Nanobody mutations at the interface with a bacterial ParB/Sulfiredoxin domain-containing protein

Target, a ParB/Sulfiredoxin domain-containing protein: MEQKYQIGTISGKIIWDVEKIQKDISQYVIKEYNTFQLLEENPFYGNEQYAMSTDISIPLIVVELKKGKEKLIDGNHRLFKANKSGHKTIAAHYLSEEEHKKYIVEYDEKLYEKIVEEF

Starting nanobody (both chains are numbered sequentially): QVQLQESGGGLVQAGGSLRLSCAASGRTLNNFIMGWYRQAPGKERELVATIDSKGRTLYADSVRGRFTIARDNAKNTVYLQMNSLNPEDTAVYYCNAKPIFSRIDEEPDYWGQGTQVTVSS

In silico complex, binder last:
């Protein structure tokens, strides 16, 4: 099963191959995030009951879309559980702008810049 | 889950106007690109208009200047104002919601059931 995450604007979509990121995950630094703030910036719309069964010890995946703008692309259920369970911080692997782009399906630089600006 | 319900279709004479509504339930529209599509008998479904969460719009060339898409976040509703209707606008009109972020395998686009618009000459 391929895991892919997308964001979209009126101009199109950015799609990450999350499974491929996970195969390389040990290359990427882990950062600690404020759980409440990260959840505010990345709202949860999934199944809450299922989320409570997830393993929050597995770090999330956050990418830098551009300087000063980050996006959670894996671990939405774990983030929800961590917040609900009162954990003040949560760990995430961090991929810089240069690092995450190689995992974008059909990467196009002009489209990427336009979507990130619109998002 | 999001449910979309269209209303406002009907029979109208050429040159007339209709306003379609699409009421969303389950989630707020802030996280969706909303759109109207239409399908005439024997034709493929085609884009009519889209609007993003920031109010930016896109229109099909065939409706530009005649149709206006708008959103009302307080009512969780998107509208399509259709002016200067002609018989070629006759179709079933569908509301569409595209998530602005998702795991692709978990959340497809959402569609309404459609509302018939018939323009008589």
């Amino acid at each position: 099963m391929e895991q892919k995450y997308q964001i979209g604007t009126i101009s199109g979509k950015i799609i990450w191959d999350v499974e491929k990121i996970q195969k390389d995950i040990s290359q990427y630094v882990i950062k600690e995030y404020n759980t409440f703030q990260l959840l505010e910036e990345n709202p949860f719309y999934g199944n809450e009951q299922y989320a409570m069964s997830t393993d929050i010890s597995i770090p999330l995946i956050v990418v830098e879309l551009k300087k000063g703008k980050e996006k959670l692309i894996d671990g939405n259920h774990r983030l929800f559980k961590a917040n609900k369970s009162g954990h003040k911080t949560i760990a995430a692997h961090y991929l810089s702008e240069e690092e995450h782009k190689k995992y974008i399906v059909e990467y196009d630089e002009k489209l990427y810049e336009k979507i990130v600006e619109e998002f | 889950q999001v449910q979309l319900q269209e209303s406002g279709g009907g029979l109208v004479q050429a040159g007339g106007s209709l306003r379609l509504s699409c009421a969303a339930s389950g989630r707020t529209l802030n996280n969706f690109i909303m759109g109207w599509y239409r399908q005439a008998p024997g034709k493929e479904r085609e884009l009519v208009a889209t609007i993003d969460s920031k109010g930016r719009t896109l229109y099909a060339d065939s409706v530009r200047g005649r149709f206006t898409i708008a959103r009302d976040n307080a009512k969780n509703t998107v509208y399509l104002q259709m002016n200067s209707l002609n018989p070629e606008d006759t179709a079933v009109y569908y509301c569409n919601a595209k998530p602005i972020f998702s795991r692709i395998d978990e959340e497809p686009d959402y569609w309404g059931q459609g509302t018939q618009v018939t323009v008589s000459s």

Every structure and binding effect described here is predicted by computation, not measured.

1. L58→E/I104→Q is predicted to bind much more weakly than the starting design, and the model cannot place it reliably. In the starting nanobody, CDR2's L58 rests on target I10. CDR3's I104 makes a backbone hydrogen bond with target K4 and packs against K4, Q6 and I15. Both mutations make a hydrophobic contact polar, which may be costly, though their effects cannot be separated.

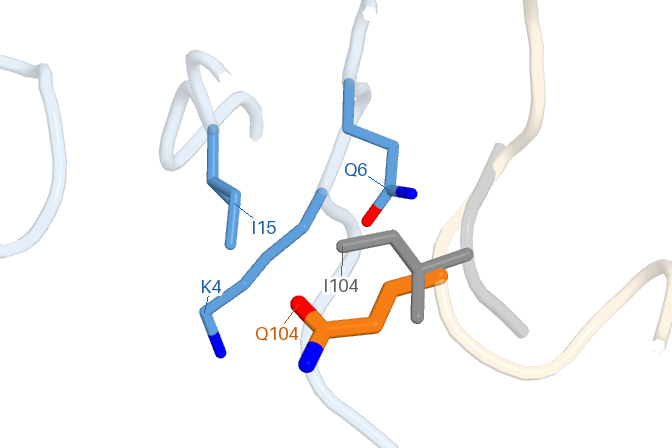
I104→Q beside target K4, Q6 and I15, with the old side chain gray, the new one orange and target residues blue. In every panel, a dashed line is a polar contact in that particular model; the description keeps to bonds found in a majority of the models.

2. With L58→D/S102→F, the complex is predicted to be strongly destabilized, leaving no dependable pose. The nanobody's S102 hydrogen-bonds to target Q6, both backbone to backbone and through a further bond. Phenylalanine has no hydroxyl and may be too bulky so close to the target strand, although leucine's contact with target I10 is altered too.

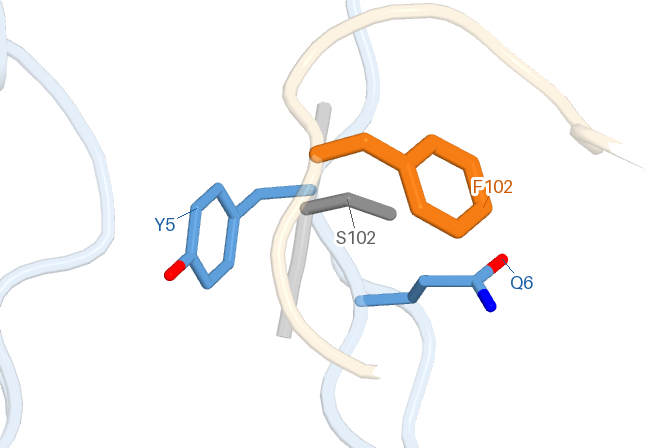
S102→F with target Y5 and Q6.

3. K54→R/I104→V is predicted to bind more weakly, and its position on the target is uncertain. K54, in CDR2, only grazes target E118 and F119. Arginine keeps its charge, while valine keeps position 104 hydrophobic with a shorter reach toward target I15. Both changes are conservative, and the contacts offer no clear explanation.

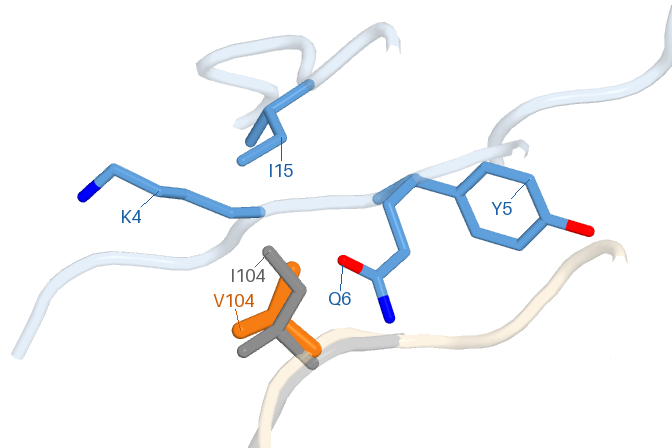
I104→V with target K4, Y5, Q6 and I15.

4. For L58→V/F101→I, the prediction is much weaker binding with no settled pose. CDR3's F101 sits among target Y5, I7, Y45, K71 and F119, a largely aromatic and hydrophobic group. A smaller, branched isoleucine probably cannot fill that space as a flat ring does. Shortening the side chain beside target I10 could also contribute.

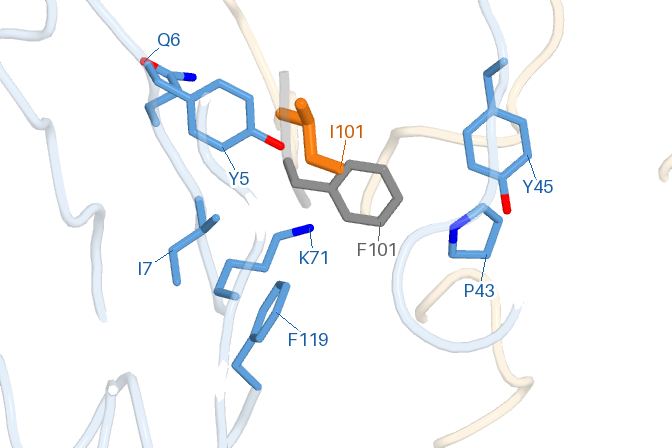
F101→I among target Y5, I7, Y45, K71 and F119.

5. K54→R/R103→T is predicted to destabilize the complex greatly, and no reliable arrangement emerges. The nanobody's R103 lies against target Y5, a contact that short, uncharged threonine might not reach. However, K54→R has already appeared in another weakened mutant, so position 103 cannot take the blame alone.

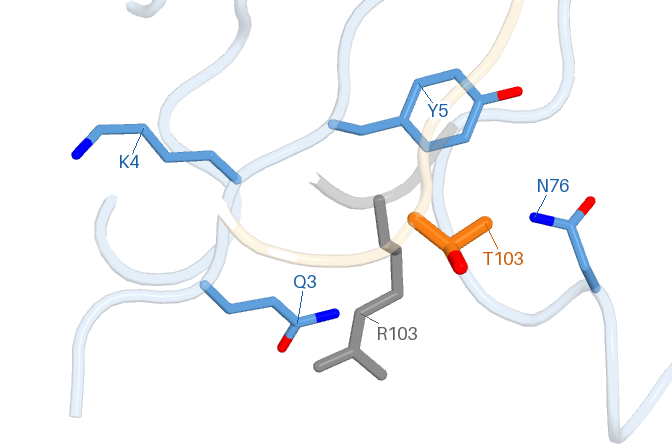
R103→T near target Q3, K4 and Y5.

6. I33→F/I104→P is predicted to bind far more weakly and cannot be positioned with confidence. CDR1's I33 packs on target T9, where a ring may crowd the interface. Proline at 104 lacks a backbone NH and restricts the chain's angles, so it could disturb the pairing with target K4.

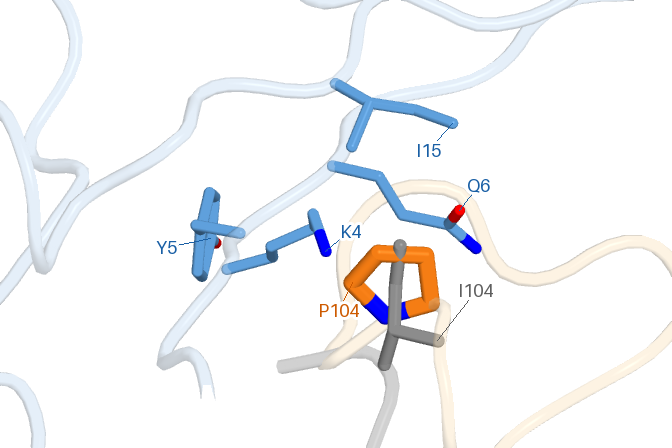
I104→P with target K4, Y5, Q6 and I15.

7. D52→S/S102→G is predicted to bind much more tightly. CDR2 position 52 only brushes target I10, before and after. G102 keeps the backbone bond to target Q6 but gives up serine's additional one. The nanobody's R56 also loses its hydrogen bond and packing with target E118, and its R103 stops packing on target Y5. These losses do not explain the gain. Glycine may let CDR3 settle better against the strand, or removing a charge near I10 may help. This mutant replaces the starting design as the best design so far.

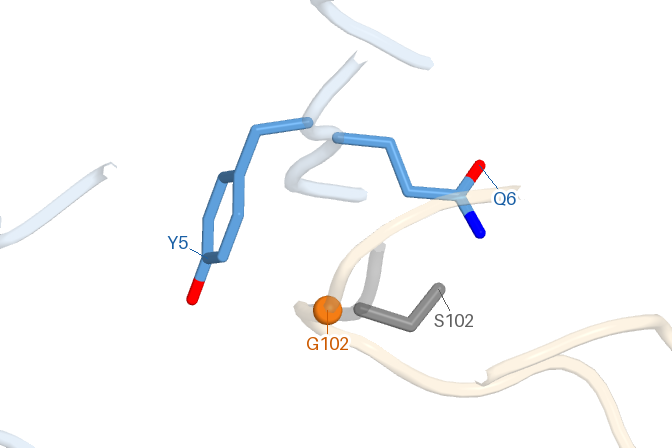
S102→G with target Y5 and Q6.

8. Adding R27→S/N31→S is predicted to weaken binding. Both CDR1 residues originally pack on target Y45, and N31 also hydrogen-bonds to it. S27 makes no lasting contact, while S31 keeps the packing without the bond. The nanobody's I100 also comes away from target F119. The serines appear too short to hold the tyrosine as well.

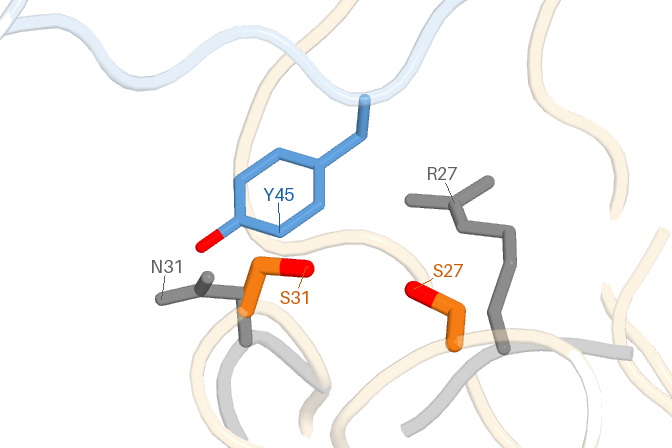
R27→S and N31→S beside target Y45.

9. L58→D/I104→V leaves predicted binding about the same, and is not carried forward. D58 lets go of target I10. V104 keeps the backbone bond to target K4 and packs on K4 and Q6, but no longer on I15. The nanobody's R103 also loses a contact with target Q3. These contacts seem dispensable here. Each mutation appeared earlier in a weakened mutant, so its partner or the older background probably mattered then.

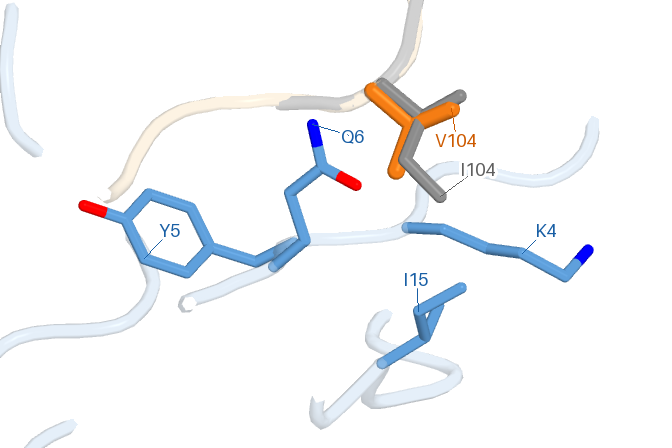
I104→V with target K4, Y5, Q6 and I15.

10. S52→N/G102→T is predicted to destabilize the complex severely, with no trustworthy pose. Both positions grow: one at the edge of target I10, the other where the nanobody's backbone pairs with target Q6. Threonine branches close to the backbone and may not fit where glycine does, though asparagine's share is unknown.

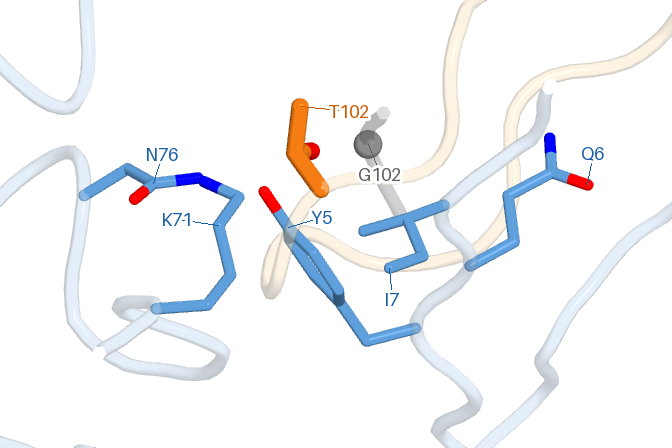
G102→T laid onto the earlier design's pose, near target Y5, Q6 and I7.

11. Much weaker binding is predicted for R27→K/P99→A. Lysine only skims target Y45, where arginine packed against it, and the nanobody's R103 loses target Q3. CDR3 position 99 has no stable target contact as either proline or alanine. Arginine's flat guanidinium group may suit the tyrosine ring better, and alanine may loosen the loop without adding any packing.

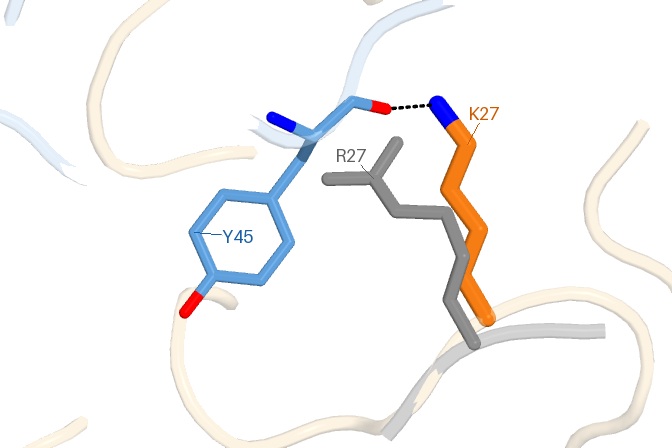
R27→K beside target Y45.

12. L58→K/I104→R is predicted to bind far more weakly, and its pose is unresolved. Long, positive side chains replace the hydrophobic ones facing target I10 and I15. Since the nanobody has already tolerated losing both contacts, added bulk or charge seems the likelier problem, perhaps from arginine approaching target K4.

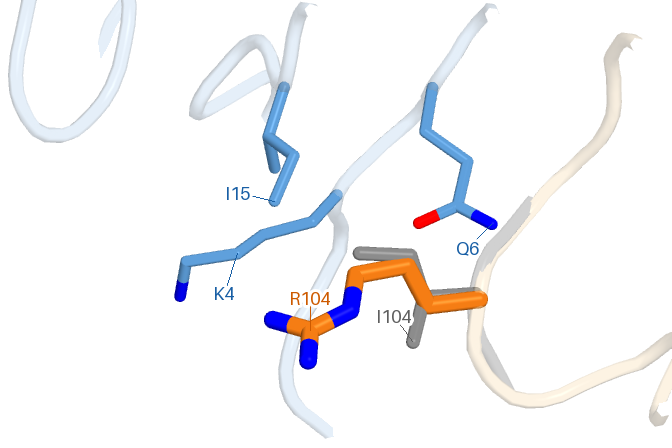
I104→R with target K4, Q6 and I15.

13. S52→T/I100→P is predicted to destabilize the complex substantially, and the model finds no convincing placement. CDR3's I100 bonds backbone to backbone with target G8 and packs on target F119. Proline could upset both by constraining the chain and removing its NH. Threonine's extra methyl near target I10 may also matter.

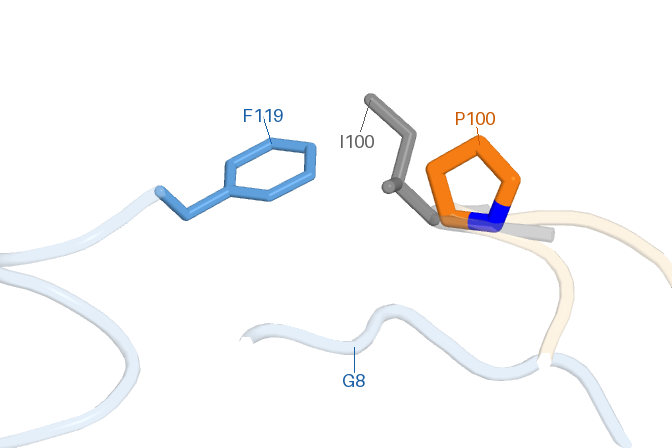
I100→P with target G8 and F119.

14. The L58→V/F101→L mutant is predicted to bind much more weakly, again without a reliable pose. In the best design so far, F101 touches target Y5, I7, P43, Y45, K71 and F119. Leucine is hydrophobic but lacks the broad aromatic face. As even aspartate was tolerated at nanobody position 58, losing the ring is the more plausible cause.

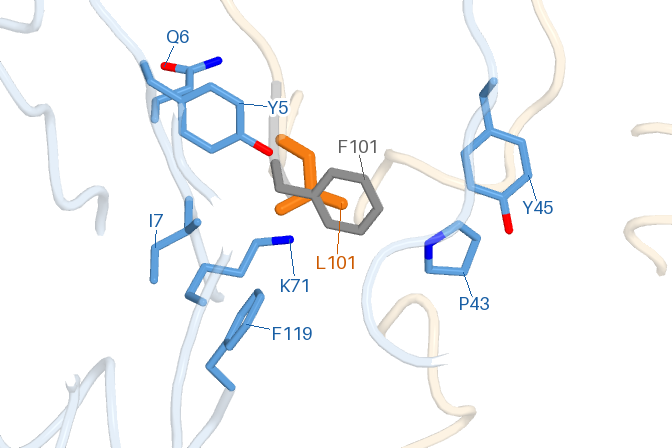
F101→L among target Y5, I7, P43, Y45, K71 and F119.

15. K54→W/F101→M is predicted to destabilize the complex sharply, leaving the pose in doubt. The nanobody's K54 now hydrogen-bonds to the backbone of target E118 and F119, which bulky tryptophan is unlikely to reproduce. Flexible methionine is also an imperfect substitute for the ring at 101. Either change could account for the loss.

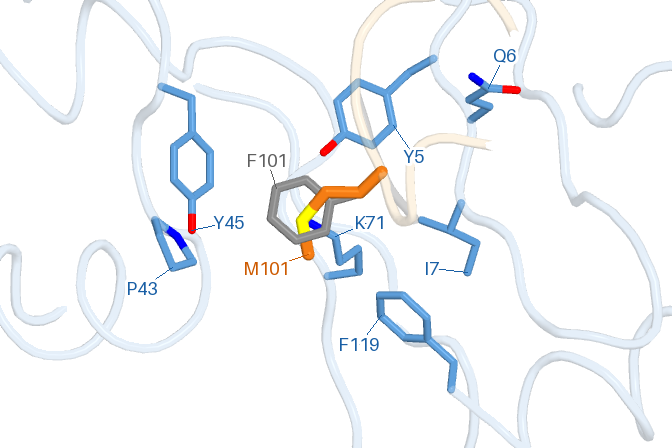
F101→M among target Y5, I7, P43, Y45, K71 and F119.

16. With R27→D/E106→D, the nanobody is predicted to bind far more weakly. D27 still packs on target Y45, while CDR3 position 106 loses its faint contact with target H77. The nanobody's R56 regains packing on target E118, and its R103 loses target Q3. These modest shifts hardly explain so large a drop, but they suggest that merely touching Y45 is not enough to replace arginine.

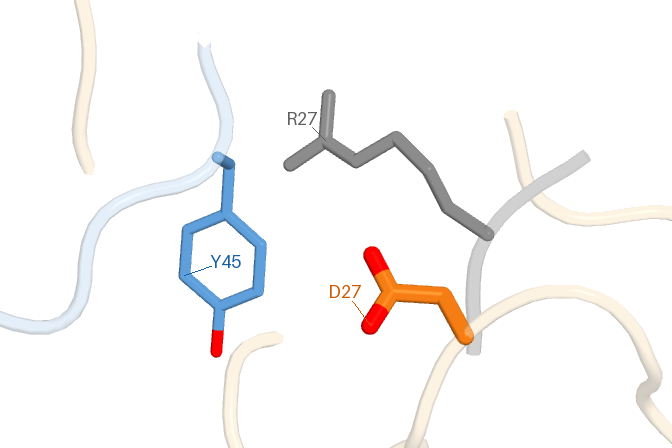
R27→D beside target Y45.

17. P99→L/P108→S is predicted to stabilize the complex. Neither CDR3 proline had a lasting target contact, whereas L99 packs on target Y45 and S108 lightly touches target Q6. In CDR1, F32 now packs on Y45 too, and R27 gains a hydrogen bond to the backbone of target F44. Enclosing the tyrosine more fully is a plausible source of the gain, although the mutations are not tested separately. Both are kept, making this the best design so far.

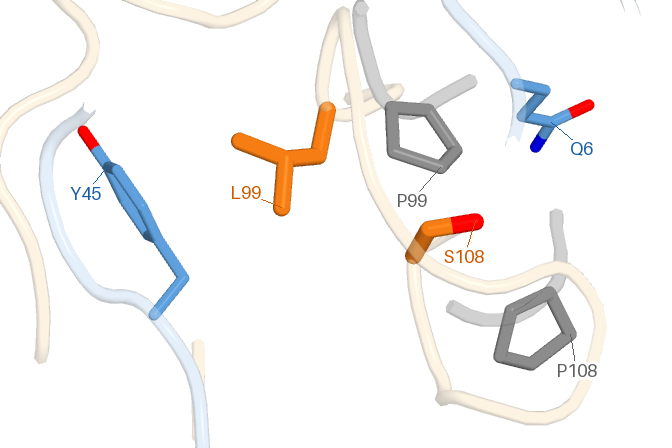
P99→L and P108→S with target Y45 and Q6.

18. I33→V/G102→P is predicted to bind much more weakly, with no well-defined pose. Valine trims the side chain resting on target T9. Proline replaces flexible glycine with a rigid ring lacking an NH, just where the nanobody's backbone bonds to target Q6. That looks like the more disruptive change.

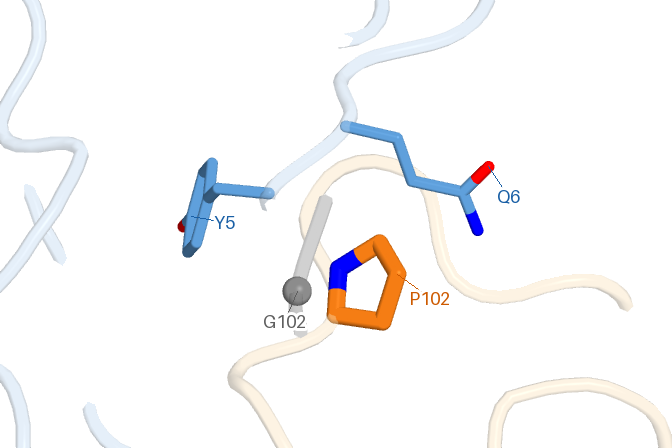
G102→P laid onto the earlier design's pose, beside target Y5 and Q6.

19. R103→H/D105→V is predicted to destabilize the complex heavily, and its placement is unreliable. The nanobody's R103 only grazes target E2, K4, Y5 and H77, and its D105 grazes E2. Such light contacts do not explain the result. Replacing these charged residues might instead alter the shape of CDR3.

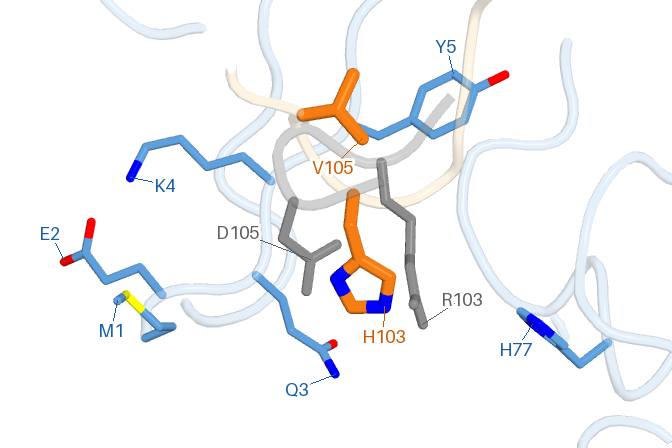
R103→H and D105→V near target E2, K4, Y5 and H77.

The best design overall is mutant 17, which carries D52→S/P99→L/S102→G/P108→S. It has a confidently modelled interface and is predicted to bind much more tightly than the starting nanobody.

Final sequence: QVQLQESGGGLVQAGGSLRLSCAASGRTLNNFIMGWYRQAPGKERELVATISSKGRTLYADSVRGRFTIARDNAKNTVYLQMNSLNPEDTAVYYCNAKLIFGRIDEESDYWGQGTQVTVSS

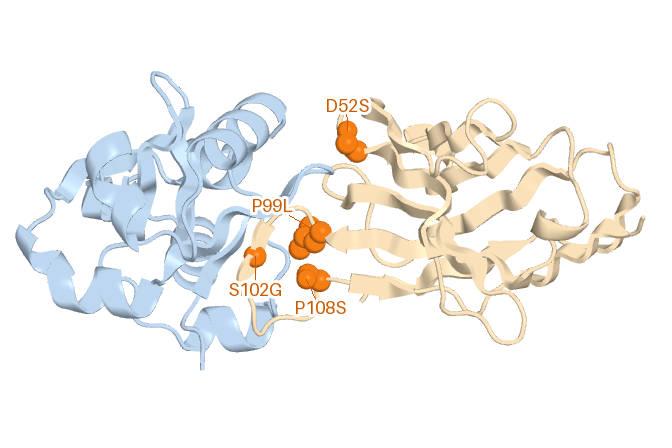
The whole final complex, with the target pale blue, the nanobody pale orange and side chains that differ from the start as orange spheres.

For this target, the predictions favor a CDR3 that runs along the target's N-terminal strand, with I100, G102 and I104 making backbone bonds to target G8, Q6 and K4. They favor glycine at 102, an aromatic ring at 101 among target Y5, I7, Y45, K71 and F119, and isoleucine at 100 against F119. Position 104 suits a modest hydrophobic side chain, isoleucine or valine.

The other favored feature is a cluster around target Y45: packing from the nanobody's R27, F32 and L99, and a hydrogen bond from N31. Nearby, I33 covers target T9. In CDR2, small, neutral serine is favored at 52, and 58 appears less important. K54 bonds to the backbone of target F119, while R56 packs on target I10 and forms a salt bridge with E118, although these two lie near the like charges of target K69 and K114, respectively.

The predictions argue against proline at nanobody positions 100, 102 or 104, bulk at 102, nonaromatic residues at 101, long polar side chains at 104, and replacing R27, K54 or R103. Because every mutant changes a pair of residues, each of these single-position preferences remains an inference.